User: How does this starting antibody Fv sit on the ribosome assembly RNA-binding protein YhbY from Bacillota?

Target: MLTSKQRSNLKSIAANLDPVAQCGKNGIGENMVKSLSDALEARELIKVNVLTNAEDDAKSLGAELATALRAECVAVIGRKVILYRRSSRKDFKHIEF

Starting design: VH: EVQLVQSGAEVKKPGESLKISCKGSGYGYSLPYVGWVRQMPGKGLEWMGVIRVDIDETRYSPSFQGQVTISADKSISTAYLQWSSLKASDTAMYYCARNFYLAFYPENDRDSYVWGKGTTVTVSS VL: QSVLTQPPSASGTPGQRVTISCSGSSSYFGNGFLYWYQQLPGTAPKLFIYRSDQRASGVPDRFSGSKSGTSASLAISGLRSEDEADYYCAAGKLVRLKFVFGTGTKVTVL

This is the structural model for those sequences.
Amino acid sequence: MLTSKQRSNLKSIAANLDPVAQCGKNGIGENMVKSLSDALEARELIKVNVLTNAEDDAKSLGAELATALRAECVAVIGRKVILYRRSSRKDFKHIEF
Amino acid sequence: EVQLVQSGAEVKKPGESLKISCKGSGYGYSLPYVGWVRQMPGKGLEWMGVIRVDIDETRYSPSFQGQVTISADKSISTAYLQWSSLKASDTAMYYCARNFYLAFYPENDRDSYVWGKGTTVTVSS
Amino acid sequence: QSVLTQPPSASGTPGQRVTISCSGSSSYFGNGFLYWYQQLPGTAPKLFIYRSDQRASGVPDRFSGSKSGTSASLAISGLRSEDEADYYCAAGKLVRLKFVFGTGTKVTVL
């Protein structure tokens, strides 16, 4: 569970990140969740762009993605969802926040 | 080890209220979705709805919207299925299941795919 | 339409391969999560296949799942008497927390 300070620090780090994925009208399926899980393992902090043609809003998507990925939804800013999950990879240099 | 313990069998009359429970034992790291499934005698499985326990958000199958209430008490890790007025057609086995429709967890996450053993509800005069 | 249709029954002799089909709307097969459950008589359903083709923990490798277009299949190779059960496909969508079970298939071992 992230504290408010930890969320603020992670948001600051994420401000300069490019989105790793787009979520449009096709929604979220098995392939996208697998890809996002791999991205979290590689990067720990990712940004997902929710396109205007998506069926659901970014806040709902952020909450559902966090649950499916066992990740933290750090923030939802406009149509961007910011997710964090500590990598389980051995010898990974973890993000400090 | 995560388990779901459901309340005991119920024998009721039409018009009576009922609230059955599904208690999780053993904490996991996951934020649980708890779903409810009906199986009428000799029939298939029917998804009734789901609650996201951490934020008390529910979704119902269209067939069950307005027919039952799904709720939870996070402080005791318990989900509930409730009728205000039972009908004979509510006679069925009722299962709870944890995270069953979001089964997209790493293979070594043993606590993501747990079902309760069911609660038999019999409604007859 | 959100109904997942399965044949009502399938049968085989020990050692045979039995395949159970599941068909439904493209929204579930393209935009959702596909599962298979086994239900032995008098017991709760047990997850056998998730993400279309991944075996759940403890499921024998003679069970396999696949998905193509708007159809999915569960195959049981080397059929055994203990495989006699009801099998349900199911689909869930992450968005709006939708879920549906298939109509179910009773597998009989002859």

Expert: It has no reliably predicted pose, so no contacts can be assigned. All structures and binding effects here are computed judgments about a modelled interface, not measurements. Residues are numbered sequentially along each chain.

User: What does heavy-chain Y33I/F104V/D109T with light-chain L94E do?

Expert: It underperforms the start in silico. Two heavy-chain aromatics shrink, an acid is removed, and CDR-L3 swaps a leucine for a charge. Neither design has a dependable pose, so contacts cannot explain the drop.

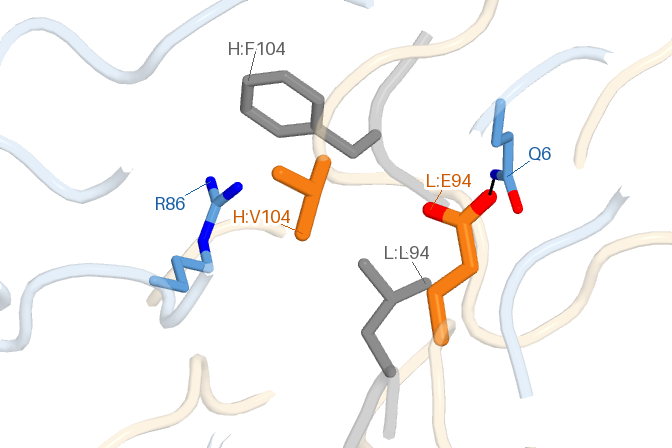
Light-chain L94E and heavy-chain F104V near target Q6 and R86, with the old binder laid onto the new pose, old side chains gray, new ones orange and target residues blue. Here and below, any dashes link polar atoms that lie close in one sampled model; some don't hold up in repeat predictions, and the text doesn't count them.

User: And heavy-chain L31I with light-chain F33G/R96F?

Expert: Predicted affinity decreases relative to the start. CDR-H1 takes a leucine isomer, CDR-L1 loses a ring and CDR-L3 trades a charge for one, but the placement stays uncertain.

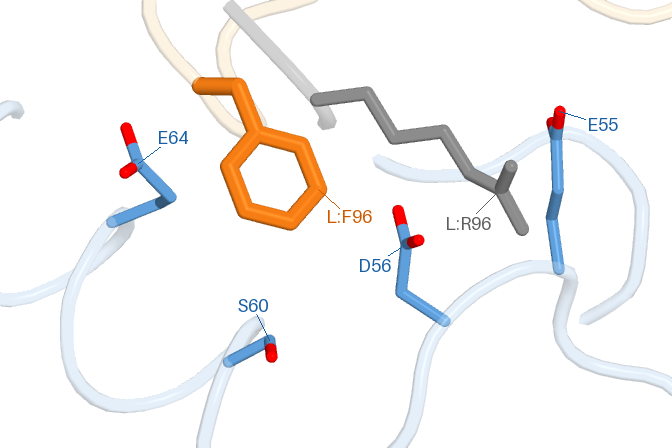
Light-chain R96F with target E55, D56, S60 and E64.

User: What about light-chain G32N/S52N/L94W?

Expert: This is a poorer predicted binder than the start. Each light-chain CDR gains bulk, with no trustworthy pose to show why that hurts.

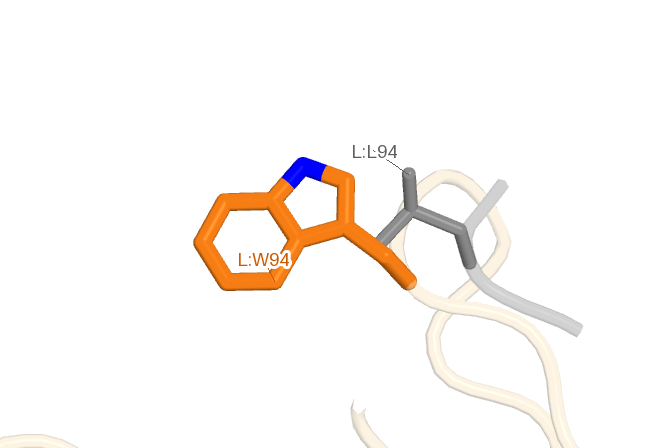
Light-chain L94W, with the old binder laid onto the new pose and no target residue near enough to draw.

User: How does heavy-chain L102I/Y105F/D109N with light-chain F33L fare?

Expert: The modelled interaction gets weaker. These fairly conservative substitutions, mostly in CDR-H3, leave the binding mode unresolved.

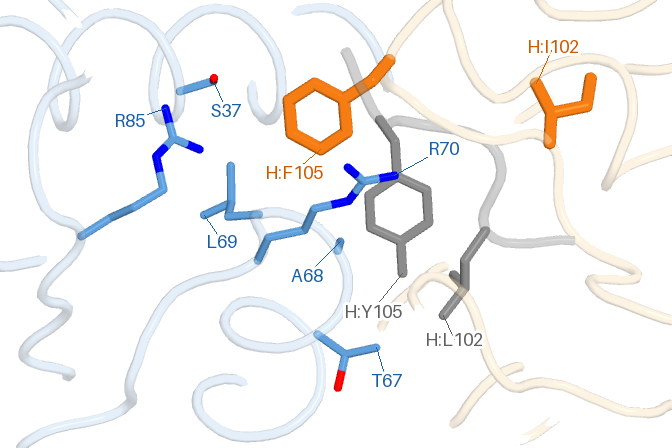
Heavy-chain Y105F and L102I with target S37, T67, A68, L69, R70 and R85.

User: And heavy-chain Y33N/D111V with light-chain F33S?

Expert: It also underperforms the start in silico. Aromatics in CDR-H1 and CDR-L1 become small and polar, and a CDR-H3 acid becomes hydrophobic, again without interpretable contacts.

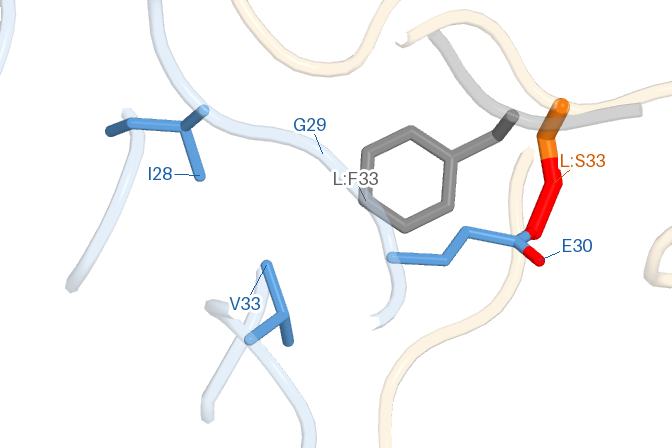
Light-chain F33S with target I28, G29, E30 and V33.

User: What happens with light-chain G32D/K93Q/L94M?

Expert: Predicted affinity decreases. The light chain becomes more negative, but its position on the target is too uncertain to blame the charge.

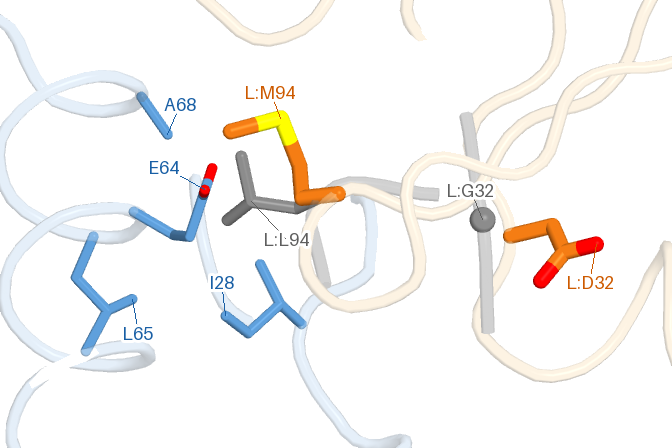
Light-chain L94M and G32D with target I28, E64, L65 and A68.

User: What about heavy-chain R52W/S112F with light-chain F33H/L97M?

Expert: The variant is a poorer predicted binder. The added heavy-chain aromatics come with no settled pose to explain the result, and the start remains the best design so far.

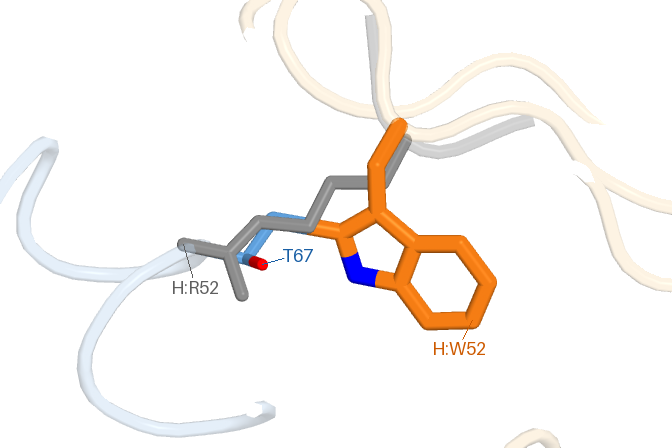
Heavy-chain R52W near target T67, with the old binder laid onto the new pose.

User: And light-chain N31D/L34R/V95H?

Expert: It outperforms the start by a large margin in silico and becomes the best design so far. A defined pose appears. In CDR-L3, H95 packs against target C23 and L61 and hydrogen-bonds to the backbone of target G24, while its own backbone bonds to target E64. Histidine offers both a flat packing face and polar nitrogens, which plausibly suits this mixed site better than valine.

In CDR-L1, D31 makes a backbone-to-backbone hydrogen bond with target E30, and R34 has no persistent target contact. The substitutions arrive together, so none can take sole credit.

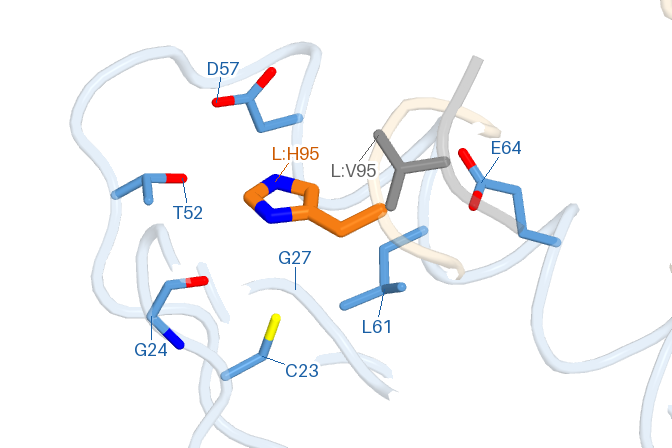
Light-chain V95H with target C23, G24, G27, T52, D57, L61 and E64.

User: From there, what does heavy-chain R59P/F104S/Y105N with light-chain G32E do?

Expert: The modelled interaction gets weaker. Heavy-chain position 59 loses its hydrogen bond to target S60. In CDR-H3, F104 gives up packing on target V33 and K34, and Y105 on L69 and R70, probably because small polar side chains cannot cover those surfaces. Light-chain E32 only grazes target E30. The pose shifts, and new contacts from light-chain D31 evidently do not compensate.

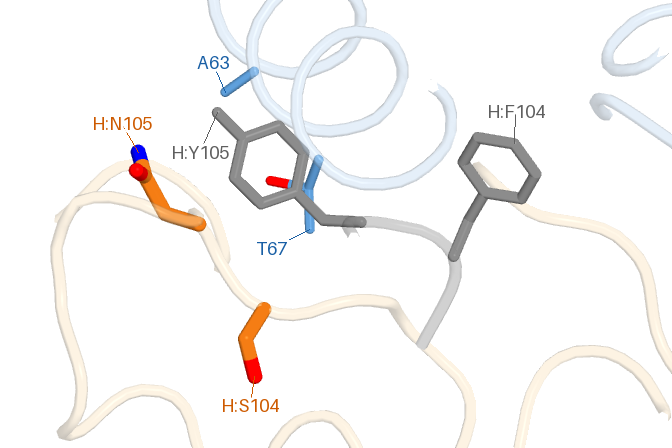
Heavy-chain Y105N and F104S near target A63 and T67, with the old binder laid onto the new pose.

User: What about heavy-chain N99K/Y105H with light-chain L94M/R96K?

Expert: Predicted affinity decreases sharply, and the pose is no longer reliable. In the best design so far, light-chain L94 packs against target V33 and L65, light-chain R96 forms a salt bridge with target D57, and heavy-chain N99 just brushes target T67. Disturbing the packing of L94 or heavy-chain Y105 could be responsible, but neither is isolated.

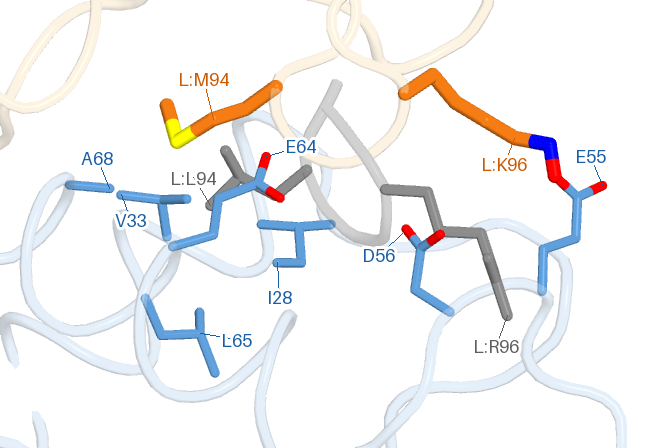
Light-chain L94M and R96K with target I28, V33, E55, D56, E64, L65 and A68.

User: And heavy-chain R59G/L102M with light-chain R96Y?

Expert: It underperforms the best design so far in silico. Heavy-chain M102 extends its packing from target T67 to A68, and heavy-chain E107 gains a salt bridge with target R70. However, heavy-chain G59 cannot keep the bond to target S60, and light-chain Y96 loses both the salt bridge to target D57 and the backbone bond to E64. A neutral ring probably suits that acidic patch less well than a cation.

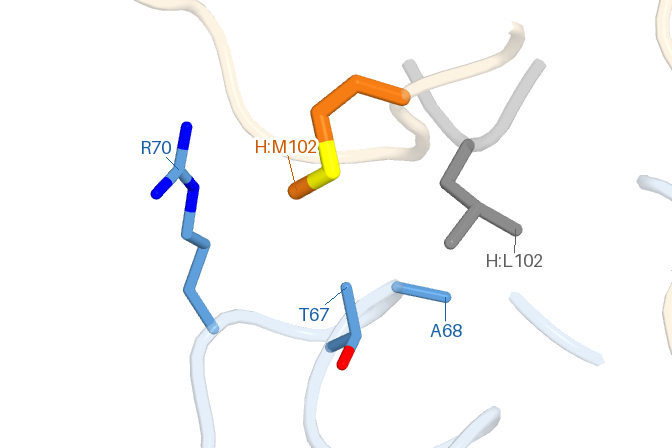
Heavy-chain L102M with target T67, A68 and R70.

User: How about heavy-chain F104W/Y105S with light-chain D31S/K93T?

Expert: This is a far poorer predicted binder, with no dependable pose. Both packing aromatics in CDR-H3 change size, and light-chain D31 is replaced beside target E30. Light-chain K93 normally lies along target G27, I28 and G29 and bonds to the backbone of N26, a reach that threonine probably cannot match.

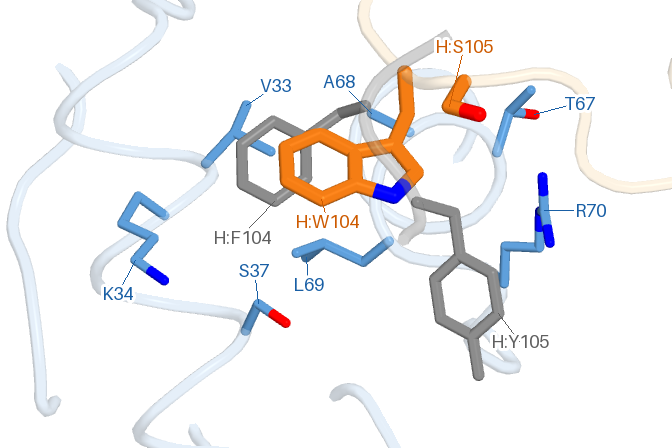
Heavy-chain F104W and Y105S with target V33, K34, S37, T67, A68, L69 and R70.

User: What does light-chain G32E/F33D/S52T do?

Expert: The modelled interaction gets much weaker, and the pose becomes uncertain. Light-chain F33 ordinarily rests on target G29, E30 and V33, and light-chain S52 hydrogen-bonds to that same E30. Removing the ring and placing acids beside a target glutamate may cost packing and add repulsion.

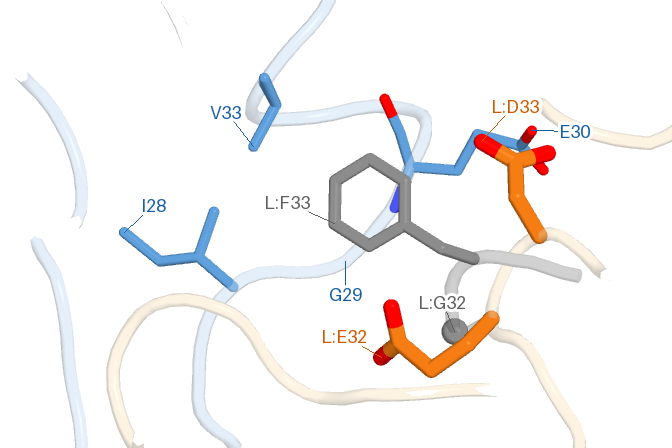
Light-chain F33D and G32E near target I28, G29, E30 and V33, with the variant laid onto the earlier design's pose.

User: And heavy-chain I55Y/Y101F/E107D with light-chain R96K?

Expert: Predicted affinity increases, making this the best design so far. In CDR-H2, Y55 packs against target A63, where isoleucine made no lasting contact, so the longer ring may help. Heavy-chain F101 still has no stable contact, and heavy-chain D107 only skims target R70, as the glutamate did.

Light-chain K96 keeps the salt bridge to target D57 and the backbone bond to E64. That suggests either cation can serve, and that R96K alone is unlikely to explain the earlier loss of the pose. The CDR-H3 aromatics also settle differently, with F104 now against target T67, A68 and R70, and Y105 against V33, K34 and S37.

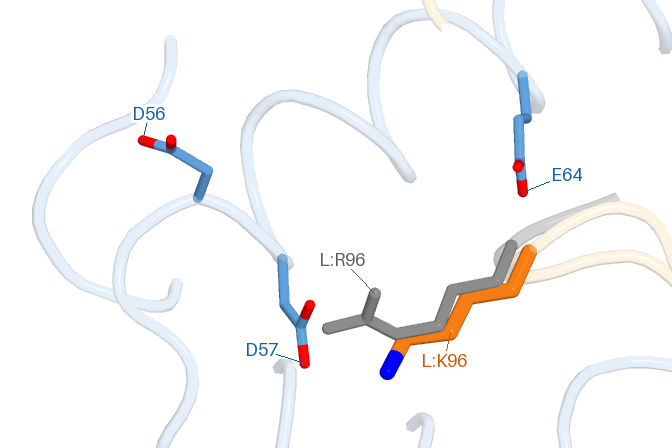
Light-chain R96K with target D56, D57 and E64.

User: On that background, what about heavy-chain A103G/F104Y with light-chain H95G?

Expert: It underperforms badly in silico. Light-chain G95 keeps the backbone bond to target E64 but loses the histidine's packing on C23, D57 and L61. Heavy-chain Y104 retains only a glancing contact with target A68, and G103 loses even that. Heavy-chain R52 also leaves target A63 and T67. The result is consistent with both rings mattering, though their effects cannot be separated.

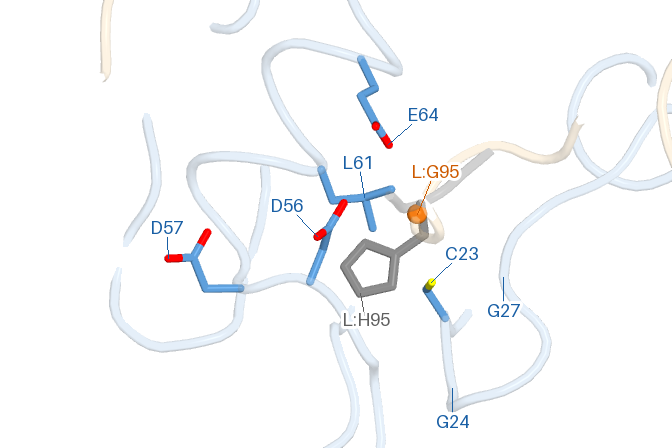
Light-chain H95G with target C23, G24, G27, D56, D57, L61 and E64.

User: And heavy-chain Y33H with light-chain Y28R/F33H?

Expert: Predicted affinity decreases steeply, leaving no trustworthy pose. Each replaced aromatic packs on the target: heavy-chain Y33 on T67, light-chain Y28 on N26, and light-chain F33 on G29, E30 and V33. More polar replacements probably cover these surfaces less well.

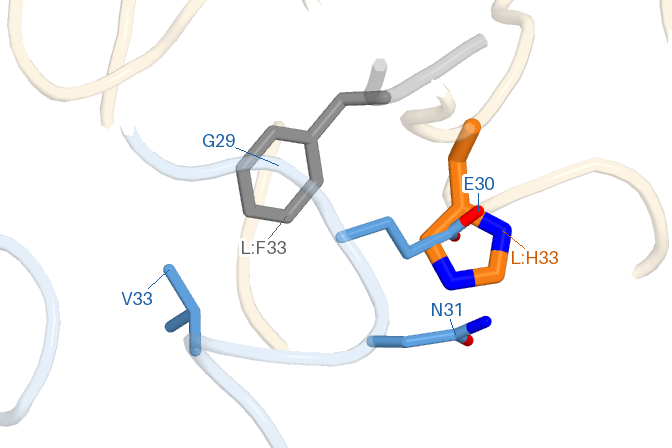
Light-chain F33H near target G29, E30, N31 and V33, with the variant laid onto the earlier design's pose.

User: What happens with heavy-chain R52T/Y55V and light-chain L97A?

Expert: The result is a poorer predicted binder. Heavy-chain T52 seems too short to keep arginine's hydrogen bonds to target T67 and the A63 backbone, and heavy-chain V55 packs on target K59 instead of A63. Light-chain A97 exchanges packing on target E64 for a backbone bond, while light-chain K96 loses its own bond there. A new salt bridge from heavy-chain R59 to target D57 apparently does not offset the losses.

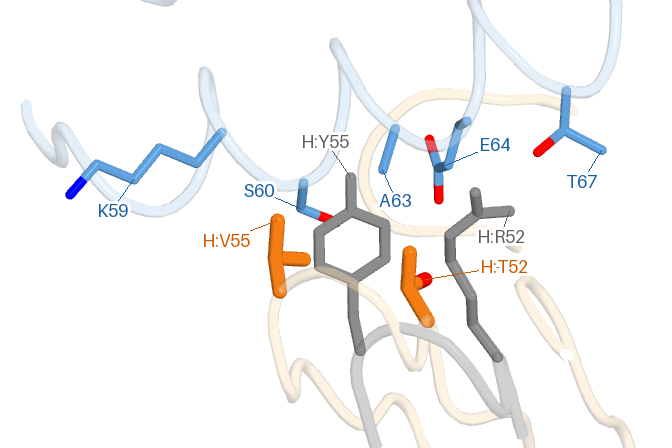
Heavy-chain R52T and Y55V with target K59, S60, A63, E64 and T67.

User: How does heavy-chain Y105R with light-chain G32L/L97G fare?

Expert: The modelled interaction gets far weaker, with no reliable placement. Heavy-chain Y105 otherwise packs on target V33, K34 and S37, with its backbone bonded to target A68 and R85. Arginine removes that ring and could bring a positive charge near target K34. Light-chain G97 has no side chain to rest on target E64, and light-chain L32 may crowd target G29 and E30.

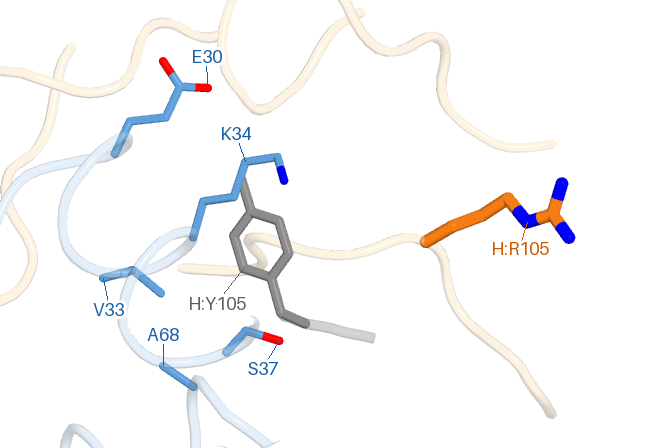
Heavy-chain Y105R near target E30, V33, K34, S37 and A68, with the variant laid onto the earlier design's pose.

User: Which design is best overall, and what does this target want?

Expert: The best carries heavy-chain I55Y/Y101F/E107D and light-chain N31D/L34R/V95H/R96K. It is a far better predicted binder than the start, although confidence in its interface is only moderate.

Final design: VH: EVQLVQSGAEVKKPGESLKISCKGSGYGYSLPYVGWVRQMPGKGLEWMGVIRVDYDETRYSPSFQGQVTISADKSISTAYLQWSSLKASDTAMYYCARNFFLAFYPDNDRDSYVWGKGTTVTVSS VL: QSVLTQPPSASGTPGQRVTISCSGSSSYFGDGFRYWYQQLPGTAPKLFIYRSDQRASGVPDRFSGSKSGTSASLAISGLRSEDEADYYCAAGKLHKLKFVFGTGTKVTVL

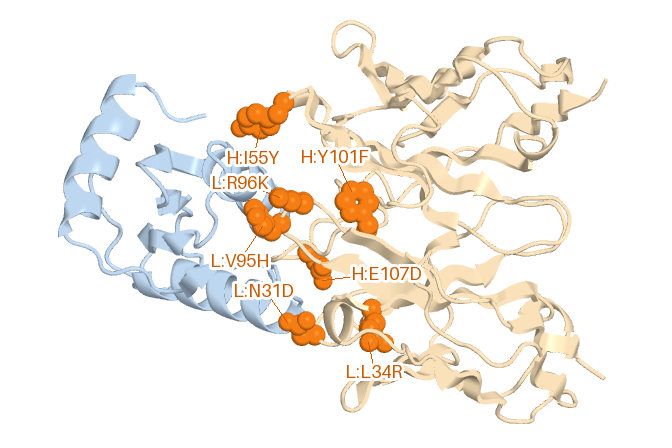
The whole final complex, with the target pale blue, the binder pale orange and side chains that differ from the start as orange spheres.

Because the substitutions come in groups, individual preferences are inferences. In CDR-L3, the predictions favor a long K93 along the target's N26 to G29 loop, L94 pairing backbones with target I28, and H95 against target C23 and L61. They also favor a cation at light-chain 96 for target D57, and L97 against target E64. Light-chain Y28 and F33 supply aromatic packing on and beside that loop, while the light-chain D31 backbone, S52 and framework K67 engage target E30.

On the heavy chain, they favor Y33, R52, Y55 and L102 along the target helix at A63 and T67, with arginine supplying hydrogen bonds. F104 covers target T67, A68 and R70, Y105 covers target V33, K34 and S37, and D111 forms a salt bridge with target R70.

The predictions argue against shrinking the packing rings or making them more polar, shortening heavy-chain R52 or light-chain K93, removing the charge at light-chain 96, and putting acidic or bulky side chains at light-chain 32 beside target E30.